The target is a nucleotide-binding universal stress protein of the UspA family, from Actinomycetes.

Target sequence: MPAGPFHRILVGWDASPAAHTALVTALSLADGQGTVIARAVLTPPEHAETRGEQRRDMEAQRDWLEDQFTRSVHTAPTRGAHVRLEWGEHTDVPDDLRTCATDHGCDLVVVGRHGEDSRLRIAGLGPVARAMVQDTDLPVLLVSATATR

Starting nanobody binder, numbered sequentially along the chain: DVQLVESGGGLVQPGGSLRLSCAASGFDSSIRRSGWFRQAPGKEREFIGAIITRTGTTYYADSEQGRFTISRDNSKNTLYLQMNSLRPEDTAVYYCAKTNIVPLNVILPEDVDYWGQGTLVTVSS

All structures and binding outcomes described here are computed predictions, not measurements.

Round 1. What happens if the binder changes isoleucine 101 to aspartate, proline 103 to aspartate and leucine 104 to phenylalanine? In its CDR3 loop, Ile101 rests against target Arg84, and Pro103 grazes target Val83 and Arg84. Leu104 contacts target Val73 and Thr78 and shares a backbone hydrogen bond with Val83.

Result: The modelled interaction gets much weaker, and the starting design remains the running best. The variant has no reliable placement. Two new charges and a bulky ring may disturb the loop's fit along the target strand.

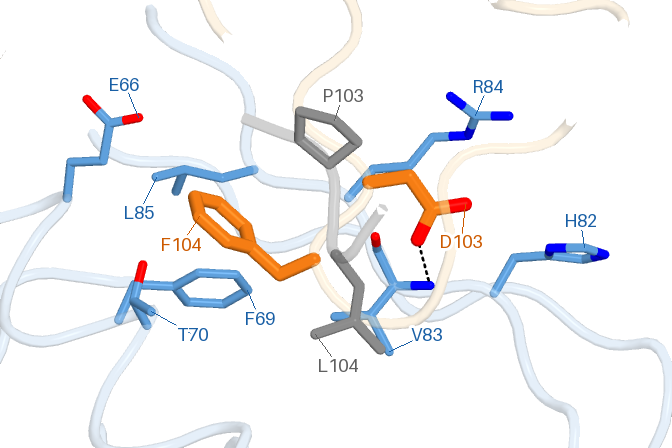
Leucine 104 to phenylalanine and proline 103 to aspartate near target Phe69, Val83 and Arg84, with old side chains gray, new ones orange and target residues blue. In every panel, a dashed line is a polar contact in that particular model; the text counts only contacts that most of the models share.

Round 2. How does the binder fare with arginine 32 to asparagine and proline 103 to tyrosine? Arg32, in CDR1, forms salt bridges with target Asp63 and Glu66 and lies against Arg62 and Trp87. Binder Pro103 makes only glancing contact.

Result: The pair is predicted to destabilize the complex severely, leaving its geometry uncertain. Short, neutral asparagine cannot replace the salt bridges to the acidic helix, a plausible cause, though tyrosine may also distort CDR3.

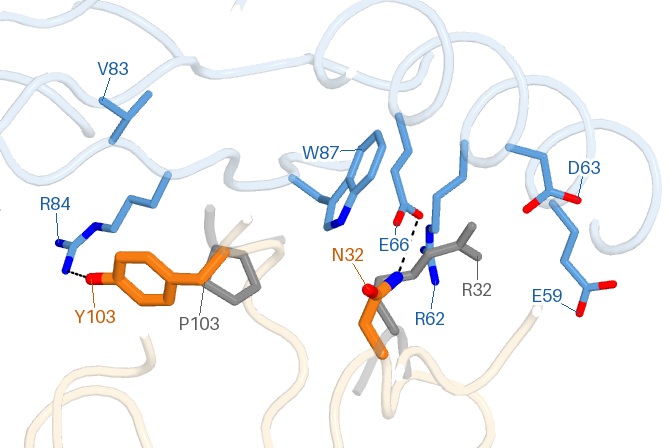
Proline 103 to tyrosine and arginine 32 to asparagine, with target Asp63, Glu66, Arg84 and Trp87.

Round 3. What follows from changing the binder's arginine 33 to asparagine and asparagine 100 to tyrosine? Arg33, in CDR1, has a salt bridge to target Glu66. Asn100, in CDR3, leans on target Trp87 and makes a backbone hydrogen bond to it.

Result: The modelled interaction gets stronger, and this becomes the running best. Asn33 has no lasting contact, Tyr100 keeps the hydrogen bond, and binder Arg54 gains a salt bridge to target Glu66. That bridge may offset the lost one, but the contacts do not clearly explain the gain, and neither substitution can be credited alone.

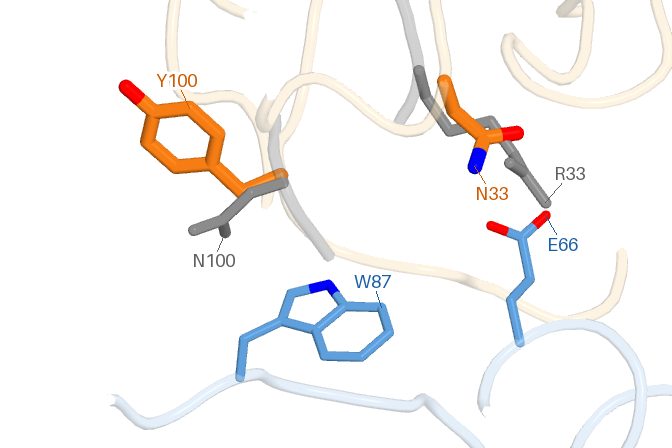
Asparagine 100 to tyrosine and arginine 33 to asparagine, with target Glu66 and Trp87.

Round 4. What do serine 30 to asparagine, isoleucine 52 to lysine and aspartate 111 to glutamine do to the binder? Ser30 in CDR1 brushes target Arg62, and Ile52 in CDR2 brushes target Glu66. Asp111 in CDR3 sits against target Arg84 in a salt bridge.

Result: A much weaker interaction is predicted, with no dependable binding position. Neutral glutamine gives up the charge pairing with Arg84, which could account for the loss, although the other substitutions may contribute.

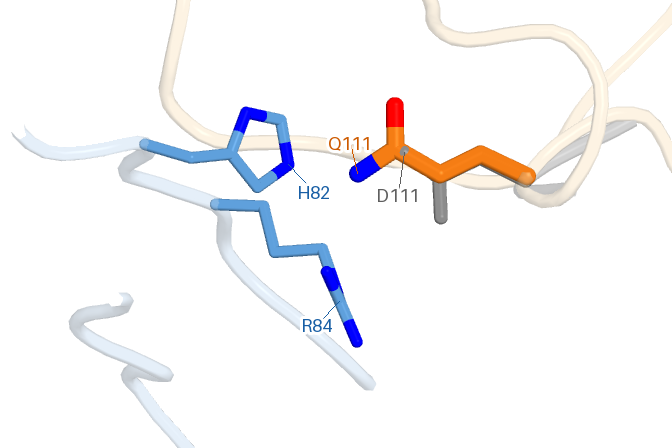
Aspartate 111 to glutamine, overlaid on the earlier pose beside target His82 and Arg84.

Round 5. What if binder CDR3 takes valine 102 to threonine and leucine 108 to isoleucine? Val102 nestles among target Glu66, Phe69 and Leu85, pairing backbones with Leu85. Binder Leu108 touches target His82.

Result: These modest substitutions are predicted to destabilize the complex greatly, and the new contacts cannot be established. Threonine resembles valine in shape, but its hydroxyl may be costly to bury beside Phe69 and Leu85. The altered branching at 108 could matter too.

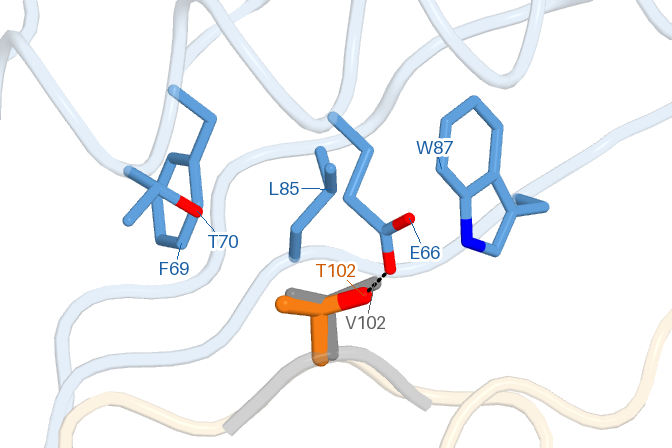
Valine 102 to threonine among target Glu66, Phe69 and Leu85.

Round 6. How does the binder respond to arginine 54 to lysine and leucine 108 to arginine? Arg54, in CDR2, lies across target Asp63, Glu66 and Asp67, forming salt bridges with the last two. Binder Leu108 rests on target His82.

Result: The modelled interaction gets far weaker, and no clear arrangement emerges. Lysine keeps the charge but may span several carboxylates less well than arginine's broad guanidinium group. A positive charge near target His82 and Arg84 may also be unwelcome.

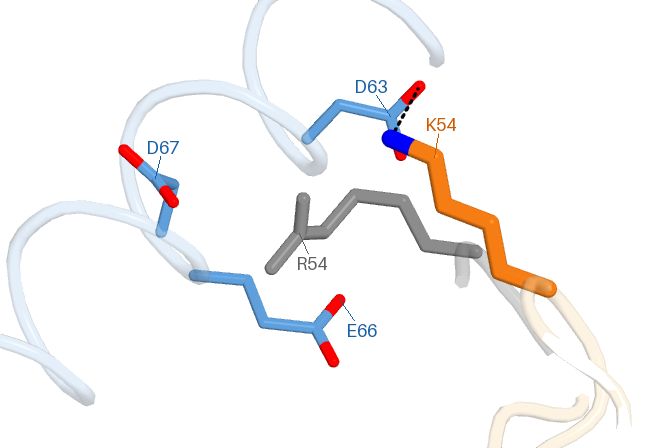
Arginine 54 to lysine, with target Asp63, Glu66 and Asp67.

Round 7. What is the effect of leucine 104 to isoleucine alone? In the running best, binder Leu104 contacts target Val73.

Result: The substitution is predicted to stabilize the complex and joins the running best. Ile104 touches target Phe69, Val73 and Val83 and makes a backbone hydrogen bond with Val83. Branching closer to the backbone probably suits this hydrophobic patch between helix and strand, and may favor an extended loop conformation.

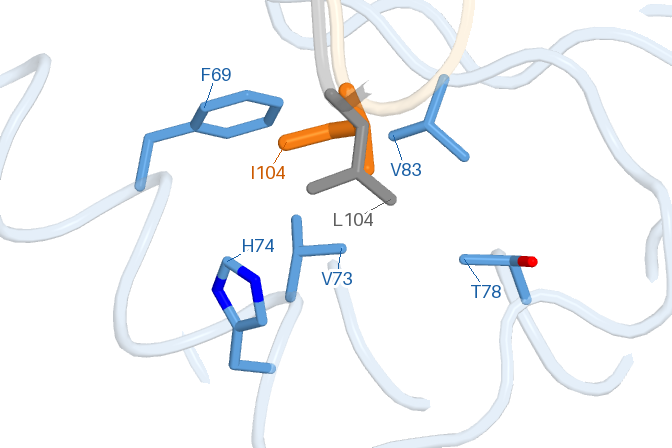
Leucine 104 to isoleucine, with target Phe69, Val73 and Val83.

Round 8. What comes of valine 106 to serine and leucine 108 to aspartate in binder CDR3? Val106 skims target His82, while Leu108 sits against it.

Result: The modelled interaction gets weaker, so neither is kept. Ser106 has no persistent contact, and Asp108 scarcely reaches His82. The smaller, polar side chains probably cover the histidine ring less effectively.

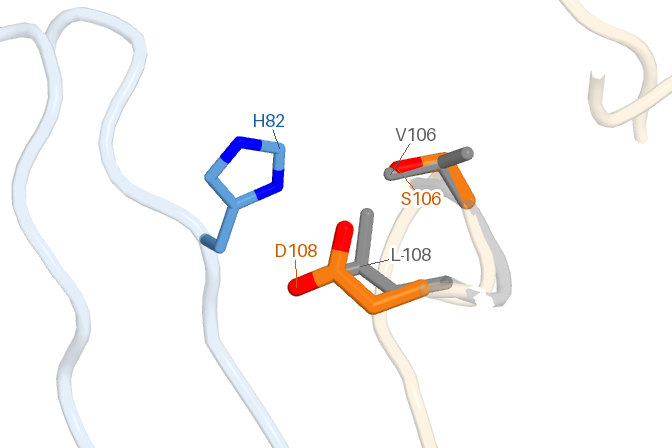
Leucine 108 to aspartate and valine 106 to serine beside target His82.

Round 9. Does changing the binder's glutamate 110 to aspartate matter? This CDR3 residue has no regular partner on the target.

Result: Predicted stability is essentially unchanged, and the running best keeps Glu110. Asp110 also lacks a partner, so shortening the side chain while preserving its charge seems to leave the interface alone.

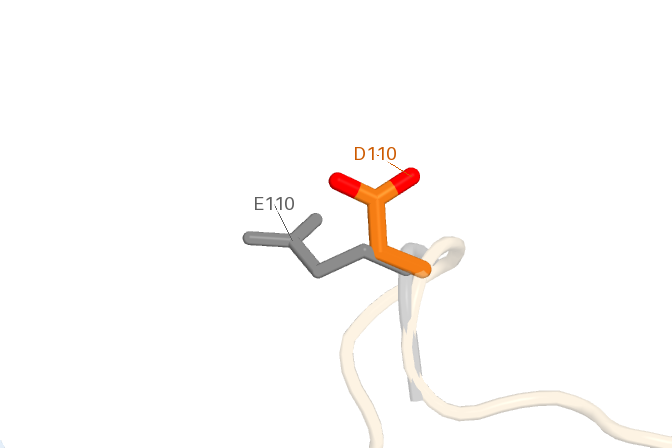
Glutamate 110 to aspartate, with no target residue close enough to draw.

Round 10. What happens with serine 29 to threonine, arginine 32 to phenylalanine and isoleucine 101 to glutamine? Binder Ser29, in CDR1, hydrogen-bonds to target Glu59. Binder Arg32 bridges to target Asp63 and Glu66 and touches Trp87, while binder Ile101 lies against target Arg84 and Glu86.

Result: Together they are predicted to destabilize the complex sharply, and the binder's position becomes unclear. As in round 2, losing the Arg32 salt bridges is a reasonable suspect, but its effect is not isolated.

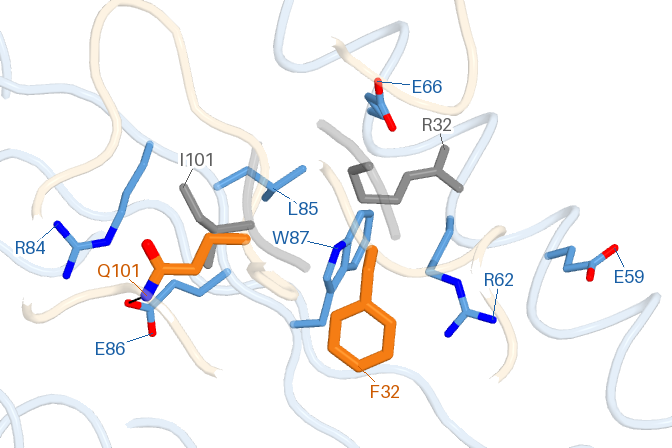
Isoleucine 101 to glutamine and arginine 32 to phenylalanine, with target Glu66, Arg84, Glu86 and Trp87.

Round 11. How do aspartate 28 to threonine, arginine 54 to lysine and isoleucine 104 to leucine affect the binder? Asp28, in CDR1, has no lasting contact. Arg54 pairs with target Glu66 and Asp67, and Ile104 meets target Phe69, Val73 and Val83.

Result: The modelled interaction gets much weaker. Thr28 remains unengaged, Lys54 only grazes the acidic residues, and Leu104 retains just Val73. Binder Ser30 replaces Ser29 in bonding to target Glu59, and binder Arg32 loses contact with target Trp87. Reversing round 7 probably explains part of the loss, with the missing salt bridges adding to it.

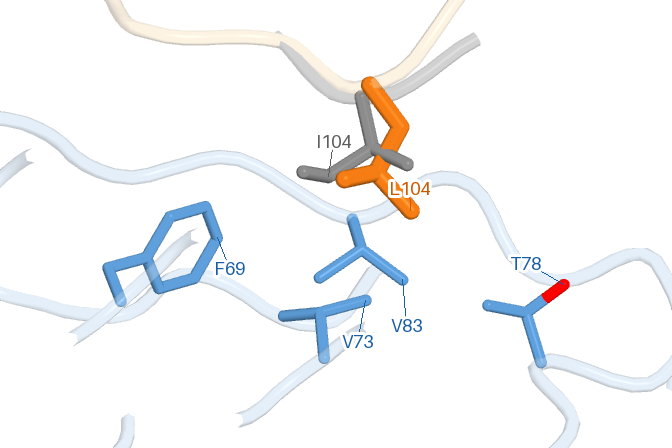
Isoleucine 104 to leucine, with target Phe69, Val73, Thr78 and Val83.

Round 12. What if the binder combines serine 30 to lysine, arginine 54 to lysine and aspartate 111 to tyrosine? Ser30 lightly touches target Arg62, Arg54 bridges to target Glu66 and Asp67, and Asp111 pairs with target Arg84.

Result: The computed complex is far less stable, with no trustworthy pose. Altering two salt-bridging residues at once may be responsible, and Lys30 could also repel target Arg62.

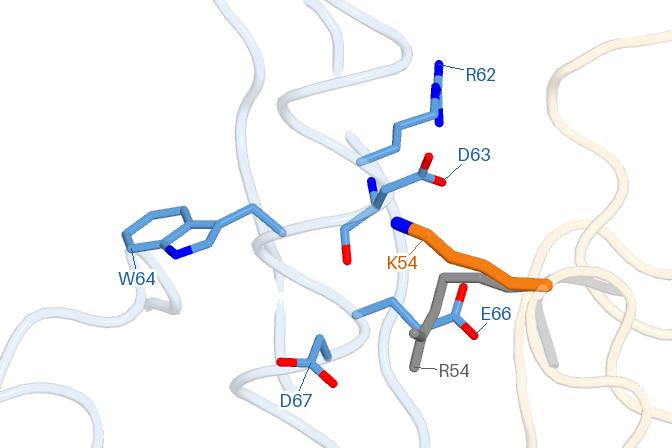
Arginine 54 to lysine, overlaid on the earlier pose near target Asp63, Glu66 and Asp67.

Round 13. What about arginine 54 to proline with asparagine 105 to leucine? Binder Arg54 contacts target Asp63, Glu66 and Asp67, whereas Asn105 in CDR3 has no consistent partner.

Result: This pair is expected to destabilize the complex greatly, and the binder cannot be placed reliably. Proline removes the charge and restricts the CDR2 backbone, either of which could hurt. The part played by Leu105 is unknown.

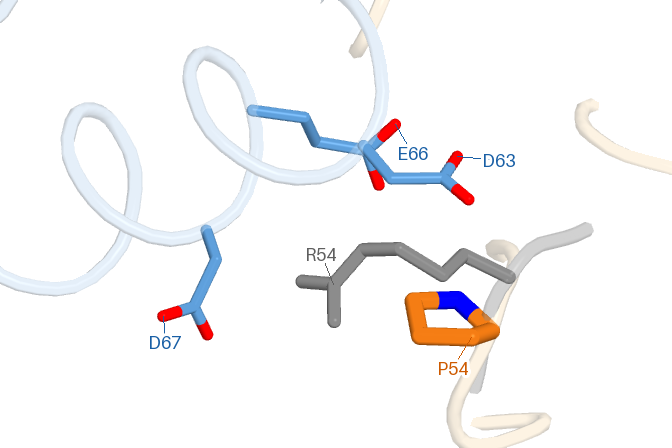
Arginine 54 to proline, overlaid on the earlier pose near target Asp63, Glu66 and Asp67.

Round 14. What does asparagine 105 to proline do by itself? Binder Asn105 adjoins Ile104 but makes no sustained target contact.

Result: The modelled interaction gets far weaker. Pro105 brushes target Ala81 and His82, while binder Ile104 loses target Phe69. Binder Arg54 switches a salt bridge from target Glu66 to Asp63, and binder Ser29 loses its packing against target Glu59. In this sequence, proline's rigidity may shift the loop and the binder's seating.

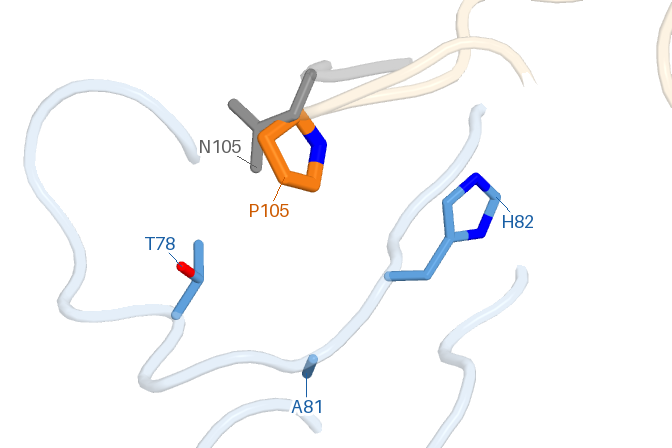
Asparagine 105 to proline, with target Thr78, Ala81 and His82.

Round 15. How does the binder fare with arginine 54 to tyrosine and aspartate 111 to glutamine? Arg54 forms salt bridges with target Glu66 and Asp67, and Asp111 forms one with target Arg84.

Result: A large destabilization is predicted, and the new contacts are unresolved. Both replacements are neutral, so the likely cost is lost charge pairing at the target's helix and strand together.

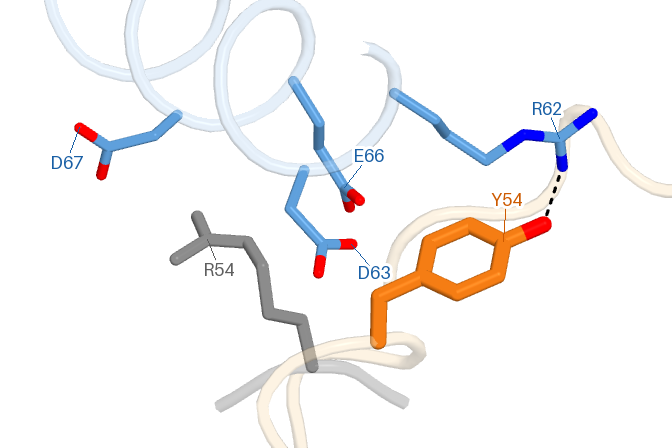
Arginine 54 to tyrosine, with target Arg62, Asp63, Glu66 and Asp67.

Round 16. What follows from aspartate 28 to serine, asparagine 33 to arginine and asparagine 105 to proline? None of these binder residues, two in CDR1 and one in CDR3, contacts the target consistently.

Result: The combination is predicted to stabilize the complex, and all three enter the running best. Arg33 regains its salt bridge to target Glu66, which binder Arg54 releases, while Ser28 and Pro105 make no lasting contact. Binder Asp111 adds a hydrogen bond to target His82, and binder Ser29 loses its packing against target Glu59.

A more positive CDR1 may suit the acidic helix. Yet Arg33 is removed in the gain of round 3, and Pro105 alone is strongly unfavorable in round 14, so these effects appear to depend on the accompanying residues.

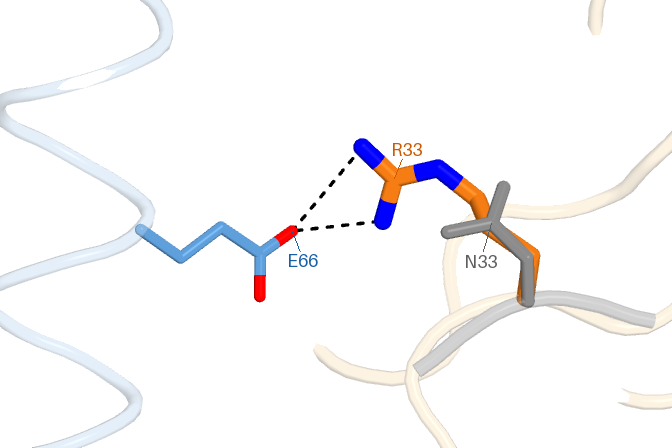
Asparagine 33 to arginine beside target Glu66.

Round 17. What is the effect of aspartate 111 to lysine? Binder Asp111 now has a hydrogen bond to target His82 and a salt bridge to target Arg84.

Result: With this one substitution, the modelled interaction gets much weaker and no convincing pose remains. Reversing the charge probably turns attraction to Arg84 into repulsion. A need for an acid here also fits rounds 4, 12 and 15.

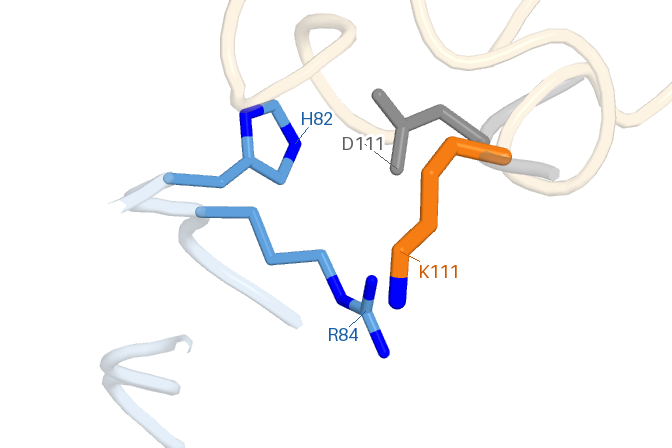
Aspartate 111 to lysine, overlaid on the earlier pose beside target His82 and Arg84.

Round 18. What happens with proline 103 to tryptophan and isoleucine 104 to asparagine? Binder Pro103 skims target His82, Val83 and Arg84. Binder Ile104 presses against target Phe69 and Val73 and pairs backbones with Val83.

Result: The substitutions are predicted to destabilize the complex severely, leaving the binder's placement in doubt. Polar asparagine probably suits the hydrophobic patch poorly, and bulky tryptophan may disrupt a loop shape that proline supports.

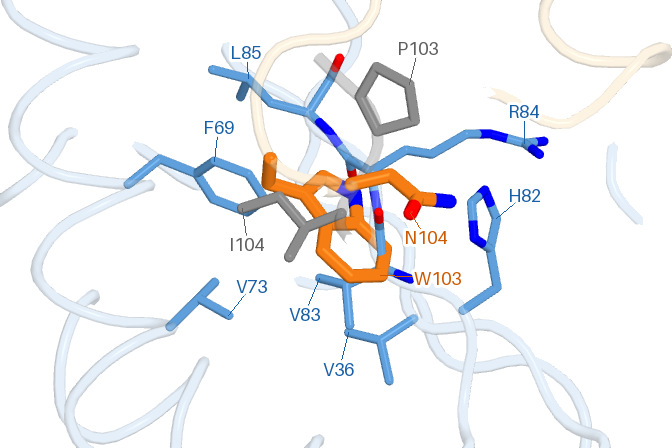
Proline 103 to tryptophan and isoleucine 104 to asparagine, with target Phe69, Val73, His82 and Val83.

The best design overall comes from round 16: DVQLVESGGGLVQPGGSLRLSCAASGFSSSIRRSGWFRQAPGKEREFIGAIITRTGTTYYADSEQGRFTISRDNSKNTLYLQMNSLRPEDTAVYYCAKTYIVPIPVILPEDVDYWGQGTLVTVSS

It differs from the start by aspartate 28 to serine, asparagine 100 to tyrosine, leucine 104 to isoleucine and asparagine 105 to proline. Its modelled interaction is much stronger than the starting design's, and its interface is predicted with confidence.

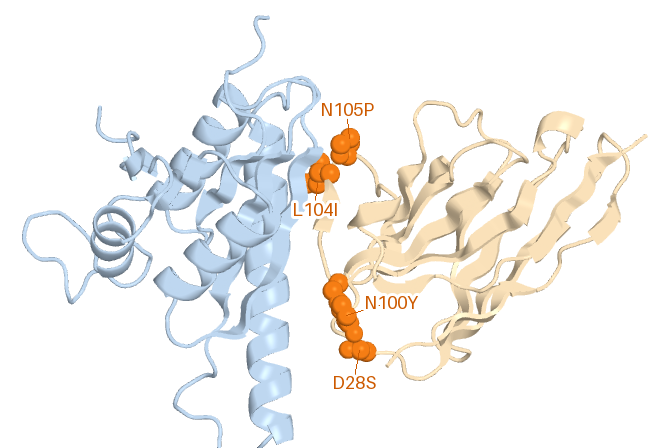
The whole final complex, with the target pale blue, the binder pale orange and side chains that differ from the start as orange spheres.

For this target, the predictions favor matching charges in two places. Binder arginines at 32, 33 and 54 meet the target's helical Asp63, Glu66 and Asp67, while binder Asp111 meets target Arg84 and His82. Arg33 appears the most negotiable. Every variant lacking Arg32 or Arg54 fares far worse, although neither is replaced alone.

The predictions also favor a hydrophobic CDR3 running along the target strand, with backbone hydrogen bonds from binder positions 100, 102 and 104 to target Trp87, Leu85 and Val83. Binder Val102 and Ile104 supply branched, nonpolar side chains around target Phe69, with isoleucine preferred over leucine at 104. Binder Ile101 covers target Arg84 and Glu86, and binder Leu108 covers target His82.

The computed outcomes, many from combined substitutions, argue against polar replacements at binder positions 101, 102, 104 and 108, aromatic or acidic residues at 103, replacing Arg54 even with lysine, and removing the negative charge at 111. Proline at 105 is favored only in the company of Ser28 and Arg33.